# Antibody variants against the sheet face of a heavy metal transporter

The antibody Fv covered a patch of β-strands and adjoining loops on its target, a heavy metal transporter from Bacillota. The strands presented mostly polar and charged side chains, a loop beside them exposed a phenylalanine and a methionine, and a helix bordered the patch.

Target sequence: MKTYRCKMTGLDCAACASNLEHEIEKLDGVSDVSISFMTEKFAFSCEESQKEEVMKRIRKVVSKNEPDVEIEEV

Starting antibody: VH: EVQLVQSGAEVKKPGSSVKVSCKASGGSFSTAVNSWVRQAPGQGLEWMGAILPIFGAINYAQKFQGRVTITADESTSTAYMELSSLRSEDTAVYYCARLERGEDGLQYWGQGTLVTVSS VL: NFMLTQPHSVSESPGKTVTISCTRSSGNIEKYFVQWYQQRPGSAPTTVIYEDNERPSGVPDRFSGSIDSSSNSASLTISGLKTEDEADYYCQSYDRSDDHLIFGGGTKLTVL

In silico complex, binder last:
Amino acid sequence: MKTYRCKMTGLDCAACASNLEHEIEKLDGVSDVSISFMTEKFAFSCEESQKEEVMKRIRKVVSKNEPDVEIEEV
Amino acid sequence: EVQLVQSGAEVKKPGSSVKVSCKASGGSFSTAVNSWVRQAPGQGLEWMGAILPIFGAINYAQKFQGRVTITADESTSTAYMELSSLRSEDTAVYYCARLERGEDGLQYWGQGTLVTVSS
Amino acid sequence: NFMLTQPHSVSESPGKTVTISCTRSSGNIEKYFVQWYQQRPGSAPTTVIYEDNERPSGVPDRFSGSIDSSSNSASLTISGLKTEDEADYYCQSYDRSDDHLIFGGGTKLTVL
Repeated sequence: MKTYRCKMTGLDCAACASNLEHEIEKLDGVSDVSISFMTEKFAFSCEESQKEEVMKRIRKVVSKNEPDVEIEEV
Repeated sequence: EVQLVQSGAEVKKPGSSVKVSCKASGGSFSTAVNSWVRQAPGQGLEWMGAILPIFGAINYAQKFQGRVTITADESTSTAYMELSSLRSEDTAVYYCARLERGEDGLQYWGQGTLVTVSS
Repeated sequence: NFMLTQPHSVSESPGKTVTISCTRSSGNIEKYFVQWYQQRPGSAPTTVIYEDNERPSGVPDRFSGSIDSSSNSASLTISGLKTEDEADYYCQSYDRSDDHLIFGGGTKLTVL
């Protein structure tokens, strides 16, 4: 298990961030999900070997729920 | 360059309120997170809360919930922190600090405002 | 409810290296970025490290930050110590649940 941190831009309300956090938490193999609306930060944990597949699924969830939101890996 | 200039020192009696101002110049006021941090004499830094003016988003530290009010006036690029029901333990230097969204930890700090609560 | 624990004081000689620790009591230190602030006597704090290990413009490269996941801690390392580095140093991170900033208790660095 490794923790990944990203910048997440385009959210305009705290409730939207909370909803998106909840939707990402539903994904298999993802834990410790956190979205900071005010500072534009996003974090999650997954197995290192699955990171690319998990990120692909996260981007799909985000695209579907919040089409104006962008994720930048750091 | 962002600069934050705070209102002057205040002496207050217990039970009263104080309102500290923080005028920003440079950068975009409405899209930055404006935080308030205090420091009692000889003590560490203590976060009180923050406002993001463009969305009217406000967050308060639990310790200050119910006593602190943070506001912003976009027309004057000025943030305000008001602390009510003052006690001697509220004697501190009060700082405003600013974080540009999309950045992290690169904050600009005001010069501080000494608030003294004494009877 | 979490804390960031720092040593109360550290000291070291000019030209040497010092490391100041910042241990998170609960939650994963890697989840949120850690910032470090320097506060000289009578002055407002200034940022010396942000996003765990990045330096603002004007901060010398002898300041560095790191994260140790196994001890759930962050560290500020200052090499080539100068007398001007004598200050209080605070780490800062975020509370998972509320987007709240939390500061460490501060470390007084003495350069002898």

All structures and outcomes here were computed, and none was measured in an assay. Antibody residues carry H: or L: for the heavy or light chain, and residues without a prefix belong to the target. Numbering runs sequentially along each chain. Each variant was compared with the parent sequence, meaning the best design up to that point.

## H:L52->H

H:L52, in CDR-H2, lay against M38 in the exposed loop. Following its substitution by histidine, predicted binding was greatly reduced. The variant could not be placed reliably on the target, so there were no new contacts to interpret. A polar ring may simply be a poor partner for a hydrophobic methionine.

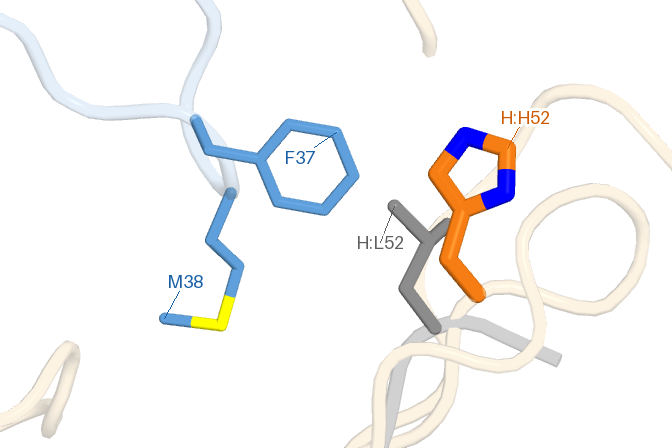
H:L52->H beside F37 and M38, with the old side chain gray, the new one orange and target residues blue. Here and below, any dashes link polar atoms that lie close in one sampled model; some don't hold up in repeat predictions, and the text doesn't count them.

## L:E30->Q + L:K31->V

In CDR-L1, the backbone of L:E30 was hydrogen-bonded to R5, while L:K31 lay along D32 and S34 and bonded to the D32 backbone. Engineered into the parent sequence, the pair was predicted to tighten binding substantially, and both were carried forward.

L:Q30 kept the backbone bond and also touched T3. L:V31 retained contact with D32, which now formed a hydrogen bond with L:N28. A shorter residue at L:31 may have let the loop settle against the strands, though neither substitution can be credited alone.

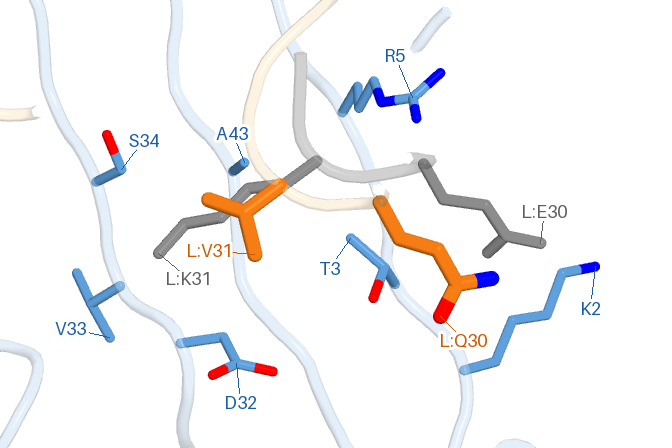
L:E30->Q + L:K31->V with target residues including T3, R5, D32 and S34.

## H:L52->M

In the new parent sequence, H:L52 touched both F37 and M38. The computed effect of methionine here was a reduction in binding, and leucine stayed. H:M52 reached only M38, and H:R101 exchanged its bond to the M38 backbone for one to L11. Taken with the histidine result, this suggests that leucine's branched shape mattered as well as its hydrophobicity.

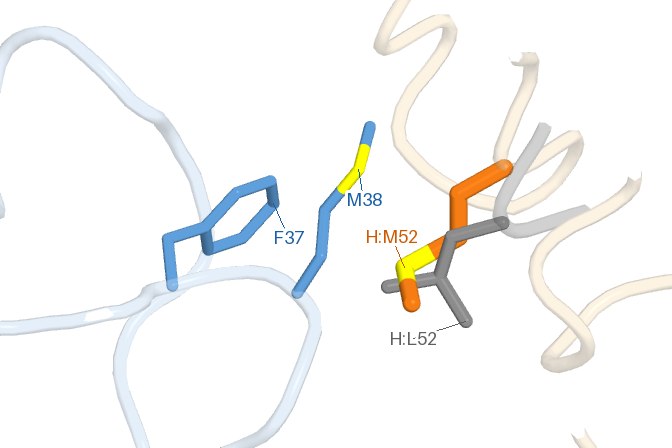
H:L52->M next to F37 and M38.

## H:R101->K

H:R101, in CDR-H3, lay against E40, formed a salt bridge with it and hydrogen-bonded to the backbone of F37 and M38. After the change to lysine, modelled binding was reduced. H:K101 still touched E40, but the salt bridge and backbone bonds were gone. Positive charge was apparently not enough: arginine's broad guanidinium group can engage several acceptors in a geometry that lysine's amine cannot copy.

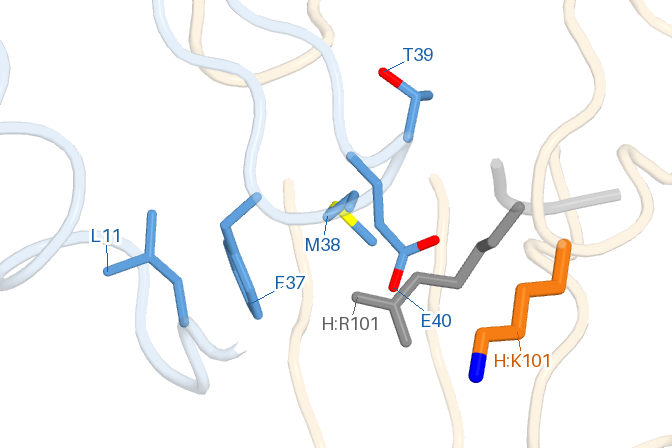
H:R101->K with L11, F37, M38, T39 and E40.

## H:R101->N

The same arginine, with its links to E40 and the loop backbone, was next replaced by asparagine. This substitution was predicted to loosen binding sharply, and arginine was retained. H:N101 made no persistent contact with the target. Short and neutral, it presumably lacked even the reach and charge that lysine had preserved.

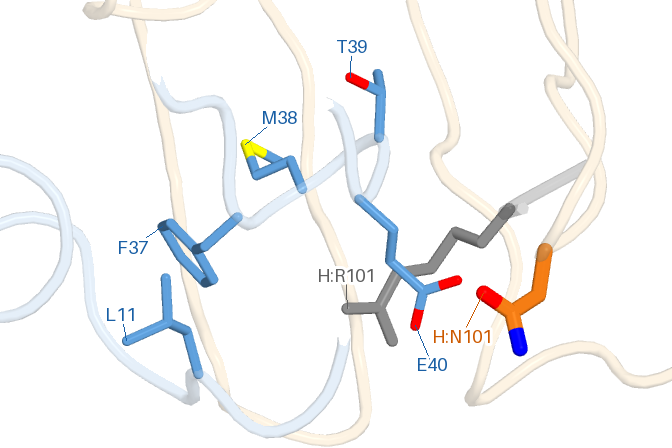
H:R101->N near L11 and the loop from F37 to E40.

## L:R96->L

L:R96, in CDR-L3, only grazed S34. Judged against the parent sequence, the predicted effect of leucine was an improvement in binding, and it was carried forward.

L:L96 nestled against S34, S36 and K41. Elsewhere, the H:E103 backbone bonded to K41, and L:Y32 gained contact with R5 and a bond to the C6 backbone, while L:N28 and L:V31 let go of D32. Leucine probably covered the strand surface better and avoided placing a positive charge near K41. Even polar residues offer carbon atoms for such packing.

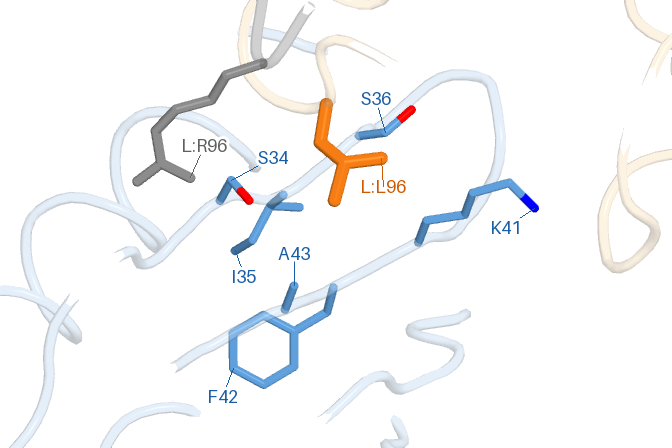
L:R96->L near S34, S36 and K41, with the old binder superimposed on the new pose.

## L:F33->G

The ring of L:F33, in CDR-L1, rested on R5 and V74. Following its replacement by glycine, predicted binding was reduced, so the parent sequence stood. L:G33 scarcely reached R5, and neighbouring L:Y32 lost its contacts with R5 and C6. The loop regained contacts with T3 and D32, but these apparently did not make up for the loss of a flat surface against the arginine. Glycine may also have made the loop more flexible.

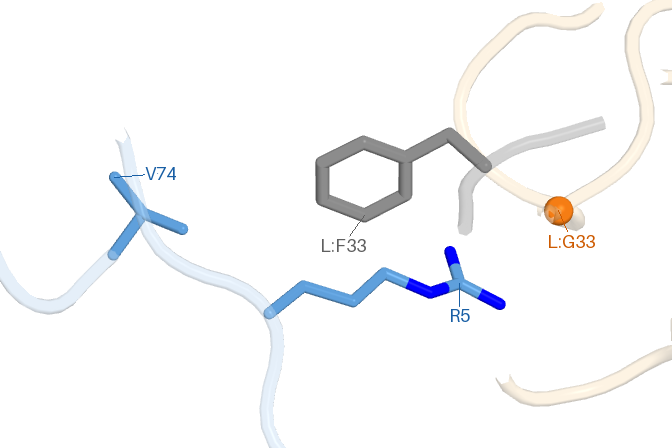
L:F33->G beside R5 and V74.

## H:F55->H + L:D99->I

H:F55, in CDR-H2, lay against D12 and F37. L:D99, in CDR-L3, touched S36 and M38 and hydrogen-bonded to S36 and the backbone of F37 and M38. Introduced together, the substitutions were predicted to weaken binding greatly, and neither was kept.

H:H55 had the same partners as the phenylalanine. L:I99 touched M38 and T39, but its side chain could form none of the aspartate's hydrogen bonds, and a salt bridge from H:D104 to K41 also disappeared. The lost polar network is a likely cause, although histidine may have added its own cost.

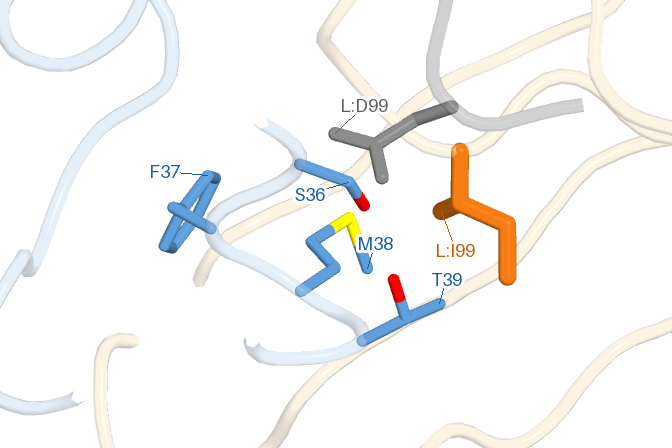
L:D99->I with S36, F37, M38 and T39.

## H:I54->L + L:V31->R

H:I54, in CDR-H2, had no lasting contact with the target, and L:V31 only brushed T3, R5, S34 and A43. The computed effect of the pair was a large reduction in binding, and it was dropped.

H:L54 remained out of contact. L:R31 lay against D32 and bonded to its backbone and to S34, but L:Q30 lost its bond to R5, L:L96 left S36, and L:S97 lost its bond to E21. A long basic residue at L:31 may disturb nearby contacts, which would also fit the earlier result when lysine was removed. A contribution from H:L54 cannot be excluded.

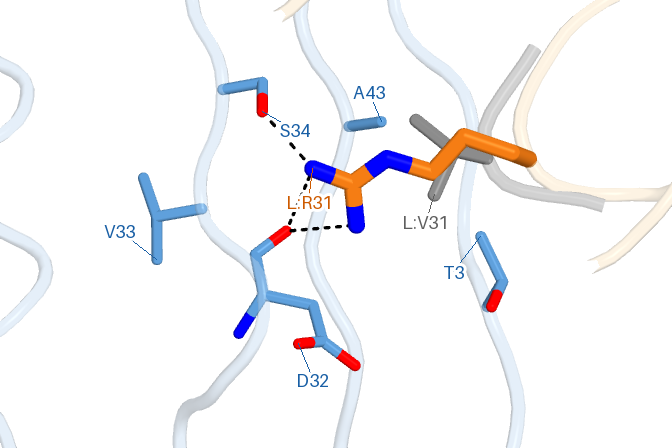
L:V31->R among T3, D32, V33, S34 and A43 of the target.

## H:L99->F + L:S97->G

H:L99, in CDR-H3, touched T39, and L:S97, in CDR-L3, hydrogen-bonded to E21 on the helix. With both substitutions in place, modelled binding was much reduced, and the parent sequence was unchanged.

H:F99 still met T39, whereas L:G97 no longer held the target. The bonds from H:R101 to the M38 backbone and from H:E103 to K41 were also lost. Either the missing serine hydroxyl or crowding of CDR-H3 by the larger ring could have been responsible.

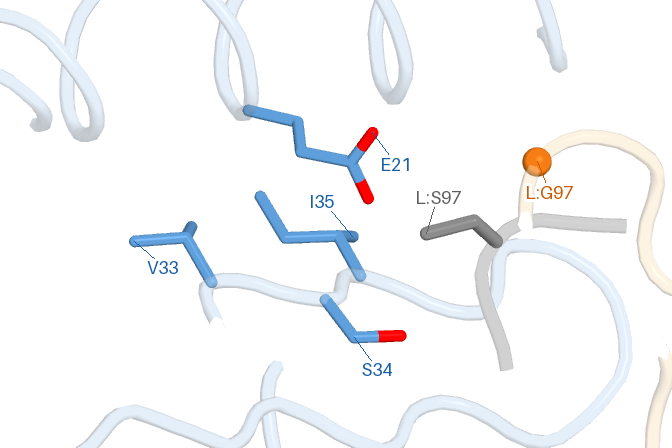
L:S97->G with E21, V33, S34 and I35 of the target.

## H:V33->I

H:V33, in CDR-H1, sat against M38. Built into the parent sequence, isoleucine was predicted to tighten binding, and it was carried forward.

H:I33 reached T39 as well as M38, so its extra carbon probably filled space beside the loop. Other contacts shifted too: H:L99 left T39, H:A57 left F37 and H:E103 lost its bond to K41, while L:N28 returned to D32 and L:Q30 to T3. The benefit may therefore not have been entirely local.

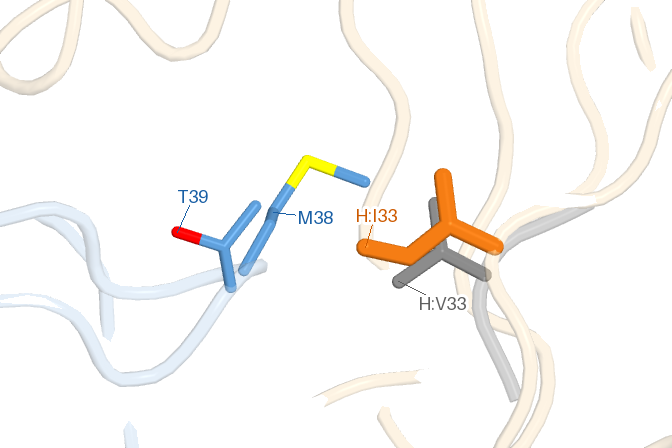
H:V33->I beside M38 and T39.

## H:F55->M + L:Y94->Q

H:F55 covered D12 and F37, and L:Y94, in CDR-L3, leaned on T39. The predicted effect of replacing both rings was a large reduction in binding, and neither substitution was retained.

H:M55 kept the same partners, while L:Q94 traded contact with T39 for a hydrogen bond to S36. CDR-H3 even gained contacts with T39, so the contacts alone do not readily explain the size of the drop. Flexible side chains may have packed less well than rigid rings at either position.

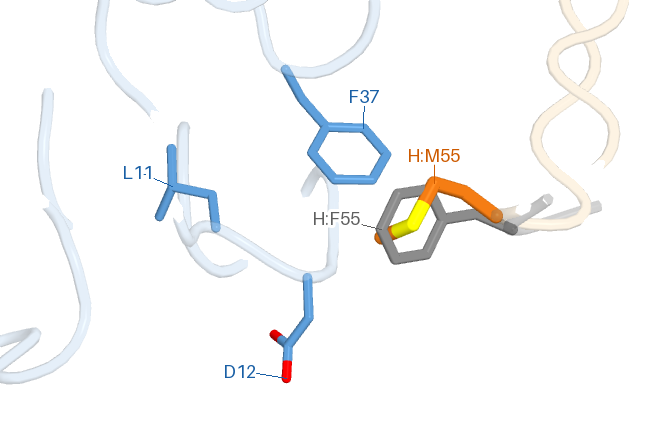
H:F55->M with L11, D12 and F37.

## L:Y94->S

Here the tyrosine resting on T39 was changed alone. Following its substitution by serine, predicted binding fell steeply, and tyrosine stayed. L:S94 had no stable contact with the target, L:D99 lost its bond to the F37 backbone, and several CDR-L1 contacts rearranged. The ring probably both covered T39 and supported the surrounding residues, a role that glutamine may also have failed to fill.

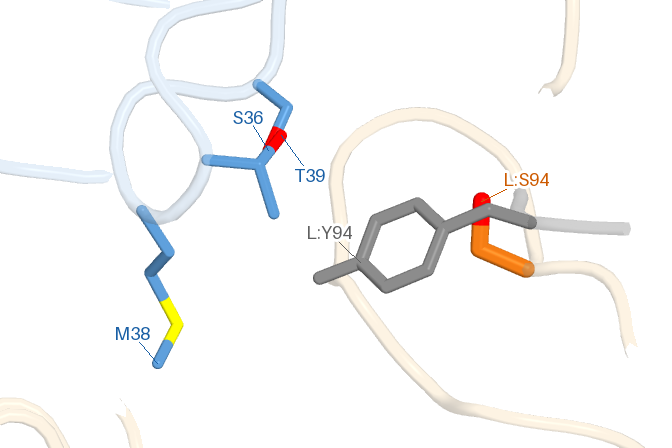
L:Y94->S near S36, M38 and T39.

## L:D99->R

L:D99 was still hydrogen-bonded to S36 and the backbone of F37 and M38. Placed in the parent sequence, arginine was predicted to loosen binding severely and was not kept. L:R99 found no steady partner, and new backbone bonds from H:G102 to T39 and K41 did not compensate. As the isoleucine variant also suggested, this site seems to need a compact hydrogen-bond acceptor, whereas arginine is a long donor.

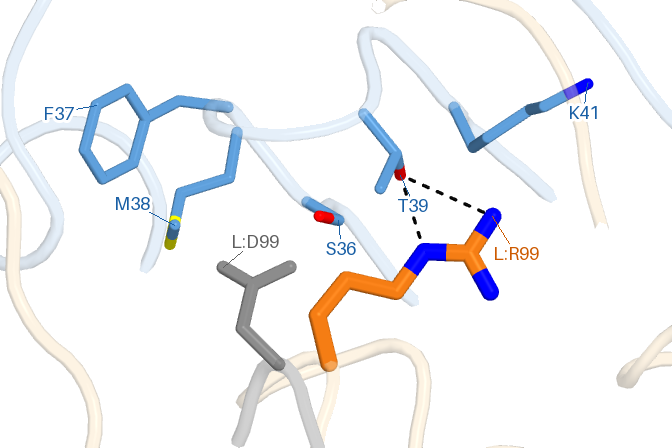
L:D99->R with S36, F37, M38, T39 and K41.

## L:F33->W

In this parent sequence, L:F33 lay against R5. The computed effect of tryptophan was a reduction in binding, so phenylalanine remained. L:W33 touched K41 and V74 as well as R5, but H:D104 lost its salt bridge to K41 and L:N28 its packing against D32. The larger ring may have intruded on the salt bridge. Together with the glycine result, this points to a space suited to a ring of phenylalanine's size.

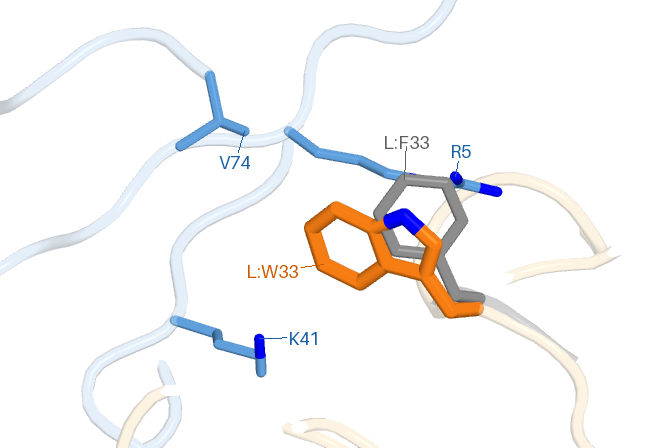
L:F33->W beside R5, K41 and V74.

## The final design: H:V33->I + L:E30->Q + L:K31->V + L:R96->L

The best design of the series carried these four substitutions. It was predicted to bind far better than the starting antibody, and its interface was modelled with confidence.

Final antibody: VH: EVQLVQSGAEVKKPGSSVKVSCKASGGSFSTAINSWVRQAPGQGLEWMGAILPIFGAINYAQKFQGRVTITADESTSTAYMELSSLRSEDTAVYYCARLERGEDGLQYWGQGTLVTVSS VL: NFMLTQPHSVSESPGKTVTISCTRSSGNIQVYFVQWYQQRPGSAPTTVIYEDNERPSGVPDRFSGSIDSSSNSASLTISGLKTEDEADYYCQSYDLSDDHLIFGGGTKLTVL

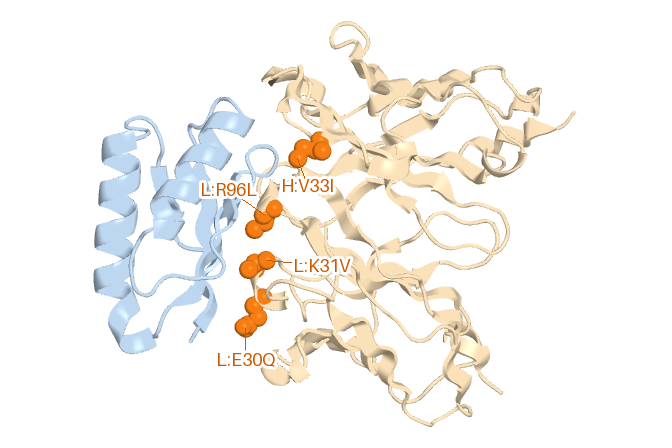
The whole final complex, with the target pale blue, the antibody pale orange and side chains that differ from the start shown as orange spheres.

## What this target wants from a binder

The predictions favored enclosing the loop around F37, M38 and T39 with well-fitted hydrophobic groups: isoleucine at H:33, leucine at H:52 and the tyrosine ring at L:94. Phenylalanine at H:55 belonged to this enclosure, although it was only ever changed alongside another residue. They also favored specific polar partners for the loop's backbone, namely arginine at H:101, which also paired with E40, and aspartate at L:99, which also bonded to S36.

Over the strands, the predictions favored leucine at L:96 and phenylalanine at L:33, with H:D104 and L:D52 supplying negative charges opposite K41 and R5. Support for glutamine at L:30, valine at L:31 and a serine at L:97 reaching E21 came only from paired substitutions.

The modelled results argued against replacing the residues that held the loop backbone, even with a like charge, against removing interface rings or enlarging the one at L:33, and against long basic side chains at L:96 and probably L:31. Added contacts did not reliably improve predicted binding, particularly when an existing salt bridge or hydrogen-bond network was lost with them.